# A nanobody against a helical face of ParA

The surface this nanobody covers on the chromosome partitioning protein ParA of Vibrio vulnificus is mostly helical. One stretch presents tyrosines and histidines, and another adds an asparagine, an arginine and a leucine alongside them.

Target sequence: MSQNNSSLIGEFSSLDSRIAETEENIRRLNVTLTKTYFHPQYLEHCRGYLAHYETVLEELKSLKKAKDKSKM

Starting nanobody: QVQLVESGGGVVQPGRSLRLSCAASGFTVSSNNMGWYRQAPGKQRELVASITGGDGFTNYADSVKGRFTISRDNSKNTMYLQMNSLKPEDTAVYYCAKARDGGFPFEPLYWGQGTQVTVSS

Predicted complex (target, then binder):
Amino acid sequence: MSQNNSSLIGEFSSLDSRIAETEENIRRLNVTLTKTYFHPQYLEHCRGYLAHYETVLEELKSLKKAKDKSKM
Amino acid sequence: QVQLVESGGGVVQPGRSLRLSCAASGFTVSSNNMGWYRQAPGKQRELVASITGGDGFTNYADSVKGRFTISRDNSKNTMYLQMNSLKPEDTAVYYCAKARDGGFPFEPLYWGQGTQVTVSS
């Protein structure tokens, strides 16, 4: 029981950590995209990573919702 | 103590392939944001491909999408650039780079010495 509880707690802690990191990356990328002095190619790479992290965030939040429900 | 050493450049005919290697020391390649850049004579250095530490998400310049593949091998602490269907416009010095800690893959801080790739008809 404690092994299962520790694994579950560790899993949620890791997931919460990944969500927070992804949200911070999205915030920083959005700030970068407001700056007009960057070359267009640099901004295009930023947009690629922004789209990626937005997809990752949706996925992580969905996983967290499913895990919170199963904990009930 | 971060060191990056590129190898695998050379002279090849159009349509051929090359694989570049970036041997790293002083950090773990698979845990760090990294990229490949190139600089042709008279042009600005440009990001060609990048890979995130951990999850390994890759991004490419439009000019190389579908032809170039960035990868890494943790057991050798090495990053690769597989370059297929090479064109004369791919001629450049190719550099590997490590991003600064906490930076995005397109924010390089450490550079290798570069390896020349020449695609001549």
């Amino acid at each position: 029981m404690s092994q299962n509880n520790s694994s579950l707690i560790g899993e949620f802690s890791s997931l919460d950590s990944r969500i927070a990191e992804t949200e911070e990356n999205i915030r920083r990328l959005n700030v970068t995209l407001t700056k007009t002095y960057f070359h267009p190619q640099y901004l295009e790479h930023c947009r690629g990573y922004l789209a990626h992290y937005e997809t990752v965030l949706e996925e992580l939040k969905s996983l967290k919702k499913a895990k919170d429900k199963s904990k009930m | 103590q971060v060191q990056l050493v590129e190898s695998g450049g050379g002279v090849v005919q159009p349509g051929r392939s090359l694989r570049l290697s970036c041997a790293a020391s002083g950090f773990t390649v698979s845990s760090n944001n990294m990229g490949w850049y190139r600089q042709a004579p008279g042009k600005q250095r440009e990001l060609v491909a990048s890979i995130t530490g951990g999850d390994g998400f890759t991004n490419y310049a439009d000019s190389v999408k579908g032809r170039f593949t960035i990868s890494r091998d943790n057991s050798k602490n090495t990053m690769y650039l597989q370059m297929n269907s090479l064109k004369p416009e791919d001629t450049a010095v190719y550099y590997c780079a490590k991003a600064r800690d906490g930076g995005f893959p397109f924010e390089p801080l450490y550079w290798g010495q570069g390896t020349q790739v020449t695609v001549s008809s």

Numbering runs sequentially along each chain and follows no antibody scheme. The structures and every effect on binding come from computation, not experiment.

In the starting model, the binder's CDR2 loop gathers around target Tyr49, with target His45 and His52 on either side. CDR3 lays Phe104 and Phe106 across both helical stretches, and its Glu107 forms a salt bridge with target Arg28.

## Around target Tyr49

The predicted effect of T52S on binding is positive. Binder Thr52, in CDR2, rests against target Tyr49, whereas serine, a methyl group smaller, only grazes it. Binder Phe106 also loses contact with target Leu29. These losses do not explain the gain, but the design becomes the current lead.

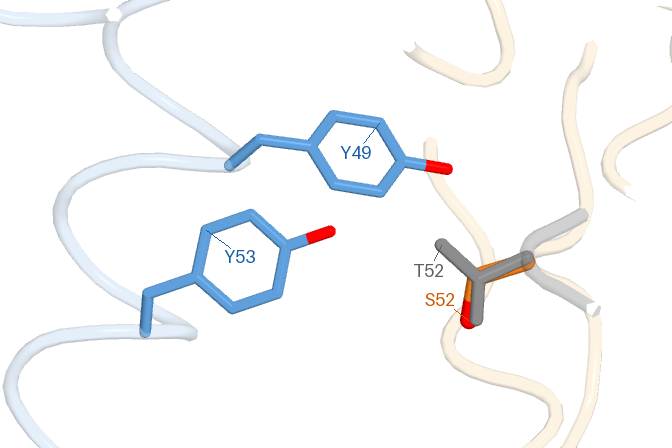
T52S beside target Tyr49 and Tyr53, with the old side chain gray, the new one orange and target residues blue. Throughout, dashed lines are the polar contacts of just the one model drawn; a bond that most other predictions lack is treated as absent in the text.

The binder with P105L is predicted to underperform the current lead by a wide margin. Pro105 in CDR3 lies against target Tyr49, and the leucine design cannot be placed reliably. Proline restricts the backbone, so its loss may unsettle the loop between the flanking phenylalanines.

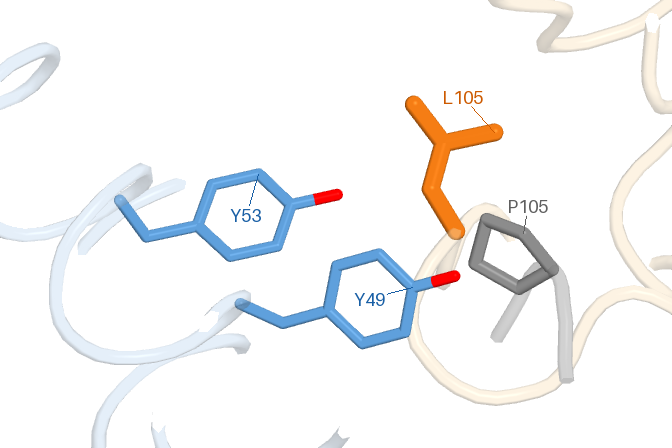
P105L with target Tyr49 and Tyr53.

In mutant S50M, modelled target binding is diminished. The hydroxyl of CDR2 Ser50 hydrogen-bonds to target Tyr49; methionine packs against that residue and bonds through its backbone instead. Binder Ser52 and Phe104 gain contact with the same tyrosine, but Phe104 leaves target Asn25 and Arg28, and binder Gly102 loses its bond to Arg28. Accommodating the longer side chain seems to cost CDR3 part of its hold.

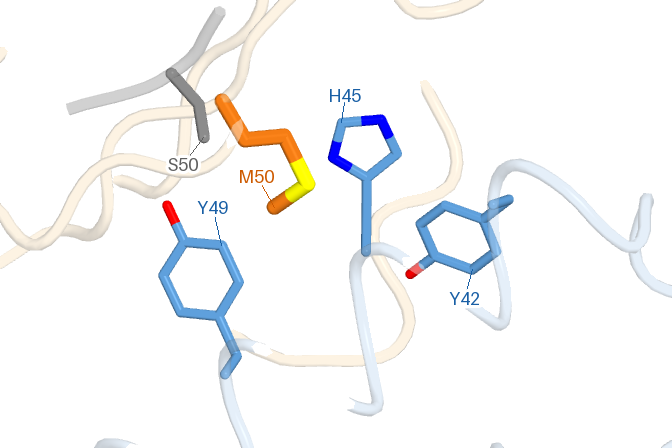
S50M with target Tyr42, His45 and Tyr49.

Taken alone, the S52N variant is expected to bind about as tightly as the current lead. Asparagine restores packing against target Tyr49, and binder Phe106 regains target Leu29. Threonine made these contacts too, so they appear not to decide the outcome. Serine stays.

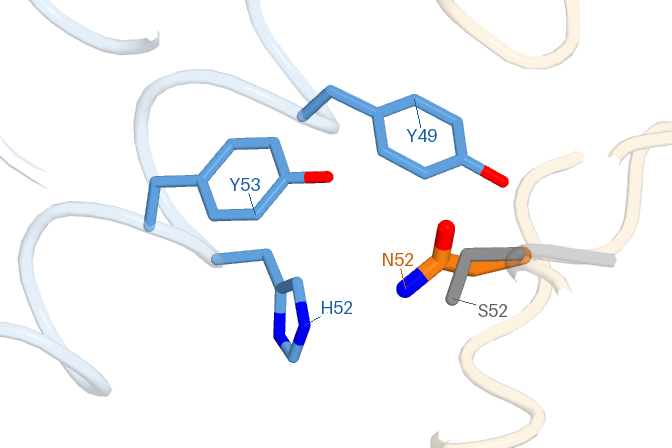
S52N with target Tyr49, His52 and Tyr53.

When introduced into this binder, S50I impairs predicted binding. Isoleucine lacks the hydroxyl that bonds to target Tyr49, and the model gives no dependable arrangement for it. Together with methionine, this suggests that position 50 suits a small polar residue better than a larger hydrophobic one.

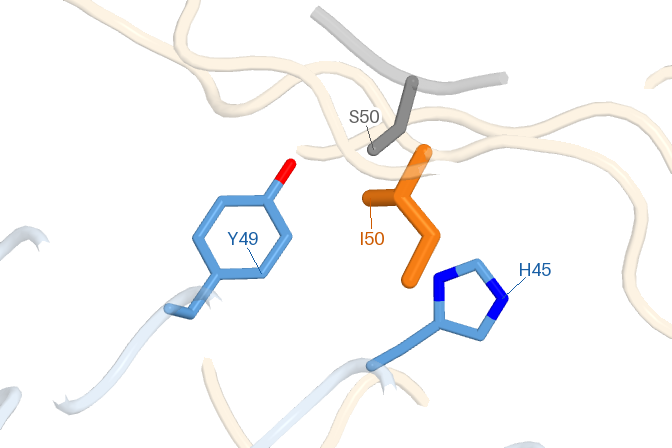
S50I with target His45 and Tyr49.

## Beside target His52

The computed effect of D55P on binding is strongly negative. Asp55 in CDR2 hydrogen-bonds to target His52, and with proline the binder's placement is uncertain. The replacement removes the carboxylate and constrains a glycine-rich turn, either of which could be responsible.

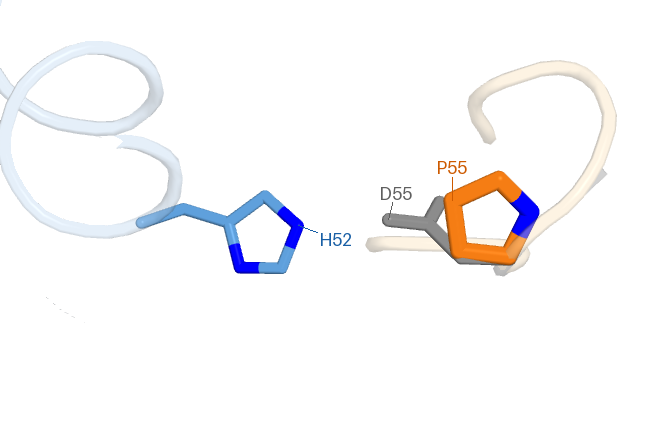
D55P laid onto the earlier design's pose, with target His52.

## CDR3 across the helices

The binder with F106L falls short of the current lead in predicted binding. Binder Phe106 sits among target Tyr42, His45, Cys46 and Tyr49. Leucine keeps the hydrophobic character but may fit these aromatic neighbours less well than a flat ring; its own contacts cannot be assigned with confidence.

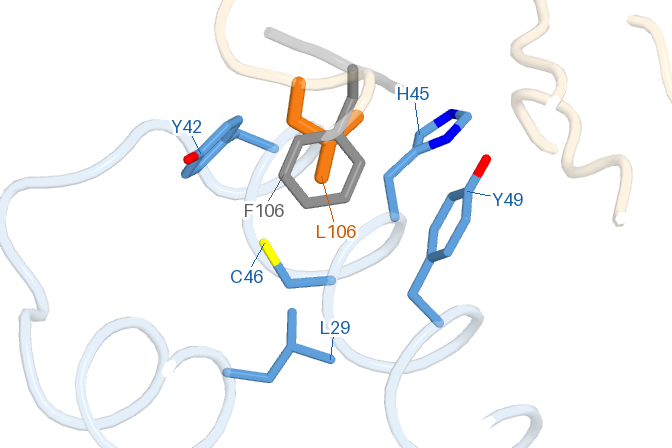
F106L with target Leu29, Tyr42, His45, Cys46 and Tyr49.

In mutant F104W, predicted binding is essentially preserved. Tryptophan keeps the phenylalanine's contacts with target Asn25, Arg28, Leu29 and Tyr53 and adds Tyr49. Elsewhere, target His45 gains binder Ser50 but loses its bond to binder Asn59 and its packing with Phe106. Binder Leu47 meets target Tyr42, while binder Pro105 leaves target Tyr49. The exchanges plausibly cancel, and the replacement is not kept.

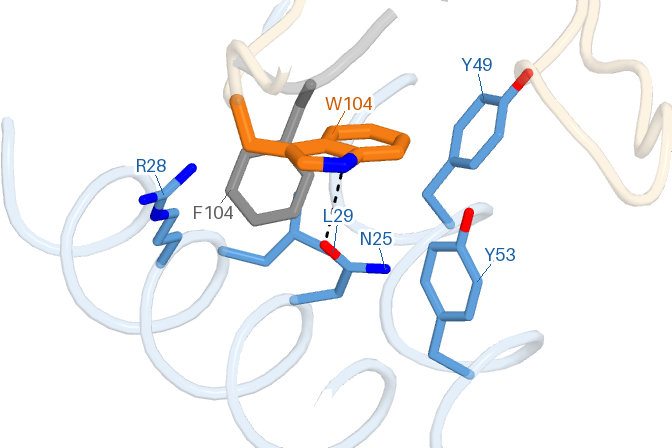
F104W with target Asn25, Arg28, Leu29, Tyr49 and Tyr53, the old binder laid onto the new pose.

Introducing F106W impairs modelled binding. The indole may be too large for the phenylalanine's place between target Tyr42 and Tyr49, although there is no trustworthy structure to confirm that. Aromatic character alone does not seem sufficient here.

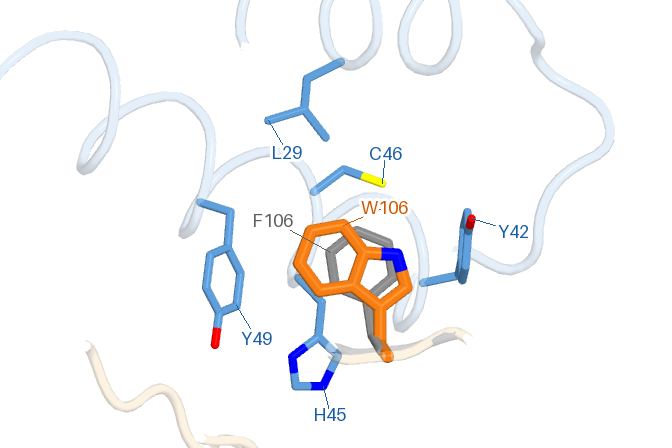
F106W laid onto the earlier design's pose, with target Leu29, Tyr42, His45, Cys46 and Tyr49.

The predicted effect of G103D is negative. Binder Gly103 only brushes target Arg28. An aspartate could in principle pair with that arginine, but no well-defined complex emerges. The loop may need glycine's backbone freedom, or may lack room for a side chain.

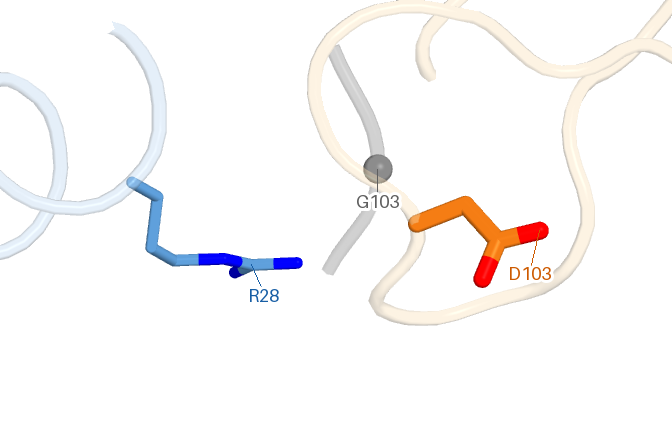
G103D with target Arg28.

The binder with F104S is predicted to outbind the current lead. Position 104 gives up the patch of target Asn25, Arg28, Leu29 and Tyr53, and the serine instead hydrogen-bonds to target Thr32 and lies against Thr32 and Phe38. Binder Ser50 gains bonds to target His45 and Tyr49. The bonds from binder Asn59 to target His45 and from binder Gly102 to target Arg28 are lost, as is the packing of binder Pro105 on target Tyr49. A small polar residue apparently lets the interface settle differently, and Ser104 is carried forward.

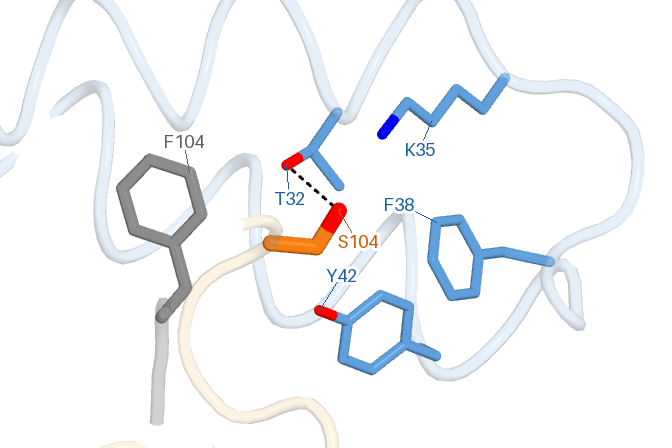
F104S with target Thr32, Lys35, Phe38 and Tyr42, the old binder laid onto the new pose.

## CDR2 from target His45 to Tyr53

Taken alone, S52W is expected to make binding much tighter than in the current lead. Binder Ser52 by now rests on target Tyr49; tryptophan keeps that contact and reaches target Asn25, Leu29 and Tyr53. Binder Asp55 switches its bond from target His52 to Tyr53, and the backbone of binder Asn59 bonds to target Tyr49. Binder Glu46 loses its bond to target Gln41, and binder Pro105 leaves target Arg28.

The indole covers much of the patch that binder Phe104 has vacated, which probably explains the gain, though whether it depends on that vacancy is untested. Trp52 joins Ser104 in the current lead.

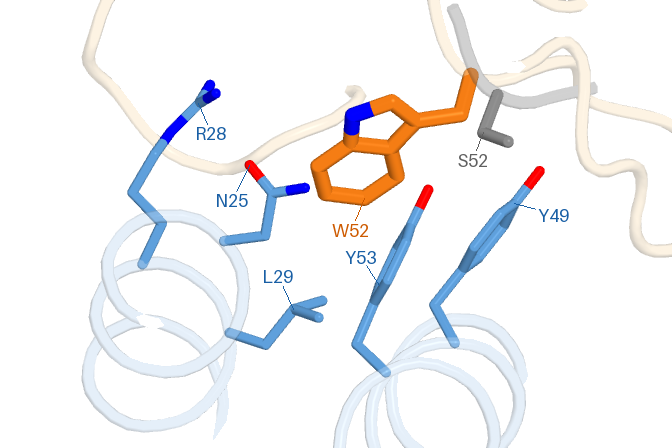
S52W with target Asn25, Arg28, Leu29, Tyr49 and Tyr53.

In this binder, N59S severely impairs predicted binding. Asn59 in CDR2 bonds to the backbone of target His45 and, through its own backbone, to target Tyr49. Serine still touches both and bonds to His45, but those backbone bonds disappear, along with the packing of binder Ser50 on His45. New contacts from binder Ala61 to target His45, and from binder Gly102 and Pro105 to target Arg28, do not compensate. The amide's reach may be what seats CDR2 against the helix.

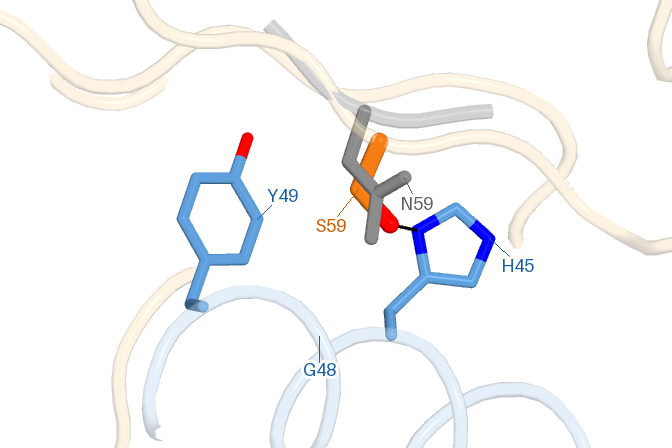
N59S with target His45, Gly48 and Tyr49.

## The rim at target Phe38

The modelled effect of E107Y on binding is strongly negative. In the current lead, CDR3 Glu107 no longer pairs with target Arg28 and only skims target Phe38 and Tyr42. The tyrosine design has no reliable placement. Such light contacts do not explain the loss, though charge or bulk could affect the loop's shape.

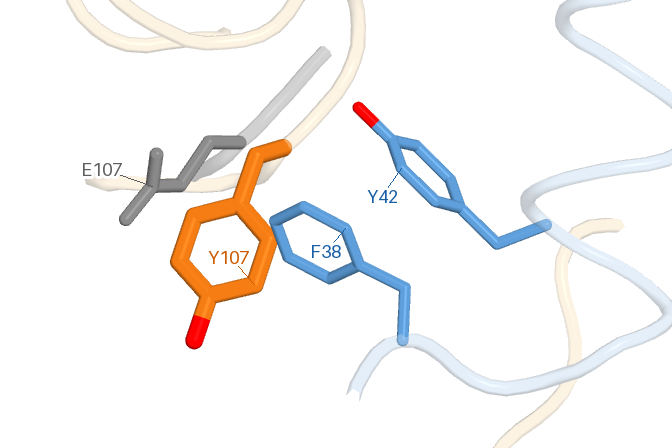
E107Y with target Phe38 and Tyr42.

## The CDR2 turn over target Tyr53

The binder with W52L is predicted to fall far below the current lead. Binder Trp52 spans target Asn25, Leu29, Tyr49 and Tyr53, while the leucine design's contacts remain uncertain. Leucine is presumably too short to bridge both helical stretches as the broad indole does.

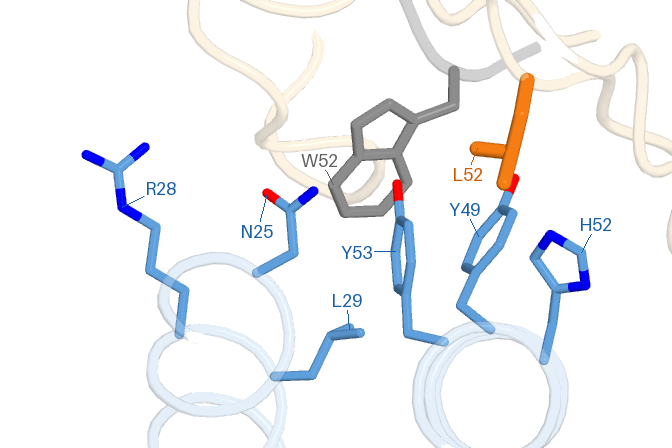
W52L with target Asn25, Arg28, Leu29, Tyr49, His52 and Tyr53.

In mutant F57I, computed binding is greatly diminished. Phe57 in CDR2 lies against target Tyr49 and His52, and its backbone bonds to Tyr49. The model cannot position the isoleucine design with confidence. A beta-branched side chain offers no ring to these neighbours and may also disturb the backbone.

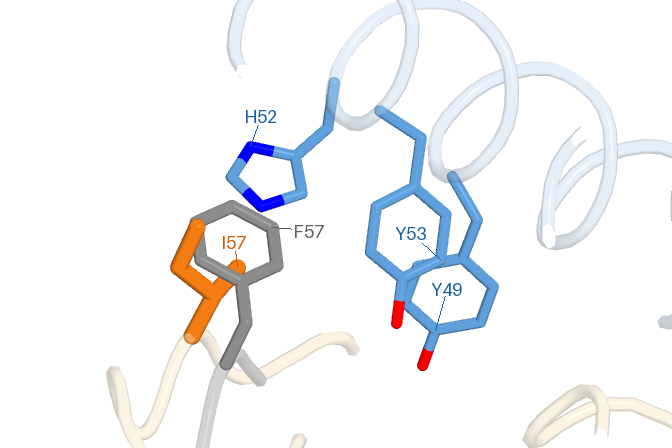
F57I with target Tyr49, His52 and Tyr53.

On its own, D55Y is expected to make binding far weaker than in the current lead. Binder Asp55 now both touches and hydrogen-bonds to target Tyr53, and no convincing arrangement is found with tyrosine. Since proline also fares badly, a short polar side chain, perhaps specifically a carboxylate, seems to suit this turn.

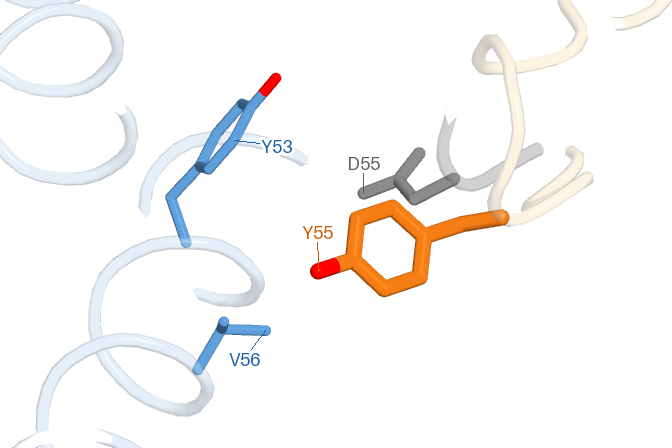
D55Y with target Tyr53 and Val56.

## Between target Tyr42 and Tyr49

When introduced into this binder, F106I impairs predicted binding. CDR3 Phe106 packs against target Tyr42 and Tyr49, with a backbone bond to Tyr42. Isoleucine touches target His45 and Cys46 as well but lacks that bond. Target Tyr49 also loses packing from binder Ser50 and its bond to binder Asn59, and binder Pro105 leaves target Thr32. The wider local contact seems to come at the expense of the surrounding fit, so phenylalanine stays.

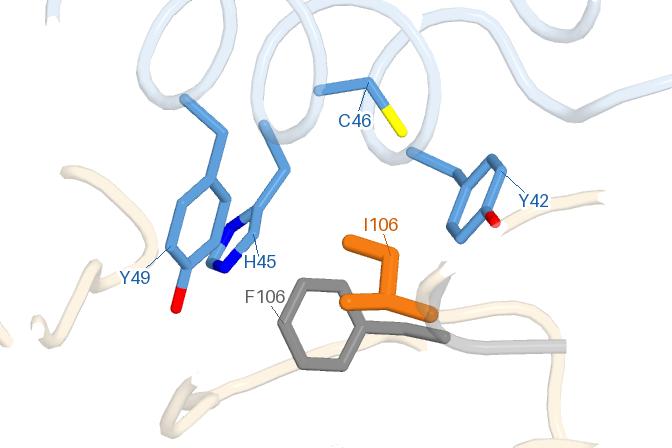
F106I with target Tyr42, His45, Cys46 and Tyr49.

## The whole interface

The best design carries T52W, reached by way of serine, and F104S. Its predicted binding is far better than that of the starting nanobody, with moderate confidence in the modelled interface.

Final sequence: QVQLVESGGGVVQPGRSLRLSCAASGFTVSSNNMGWYRQAPGKQRELVASIWGGDGFTNYADSVKGRFTISRDNSKNTMYLQMNSLKPEDTAVYYCAKARDGGSPFEPLYWGQGTQVTVSS

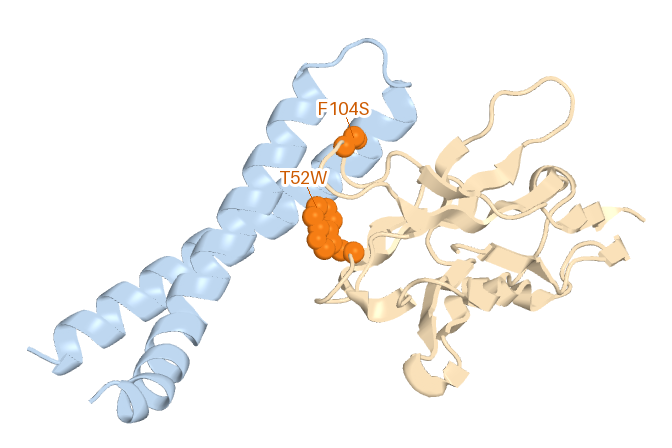
The final complex, with the target pale blue, the binder pale orange and the changed side chains, Trp52 and Ser104, as orange spheres.

The predictions favor a binder that surrounds target Tyr49 and reaches across to target Asn25 and Leu29. In CDR2, that means a broad tryptophan at 52 and a phenylalanine ring at 57, supported by polar residues: a small Ser50 and the longer Asn59 against target His45 and Tyr49, and Asp55 against target Tyr53. In CDR3, they favor a small hydroxyl at 104, bonding to target Thr32 and Tyr42, and phenylalanine at 106 over leucine, isoleucine or tryptophan.

They disfavor larger hydrophobic residues at binder position 50, aliphatic substitutes for the interface rings, a shorter side chain at 59, and proline or tyrosine at 55. They also favor leaving binder Gly103, Pro105 and Glu107 in place, since the replacement tried at each lowers predicted binding even where direct contact with the target is light.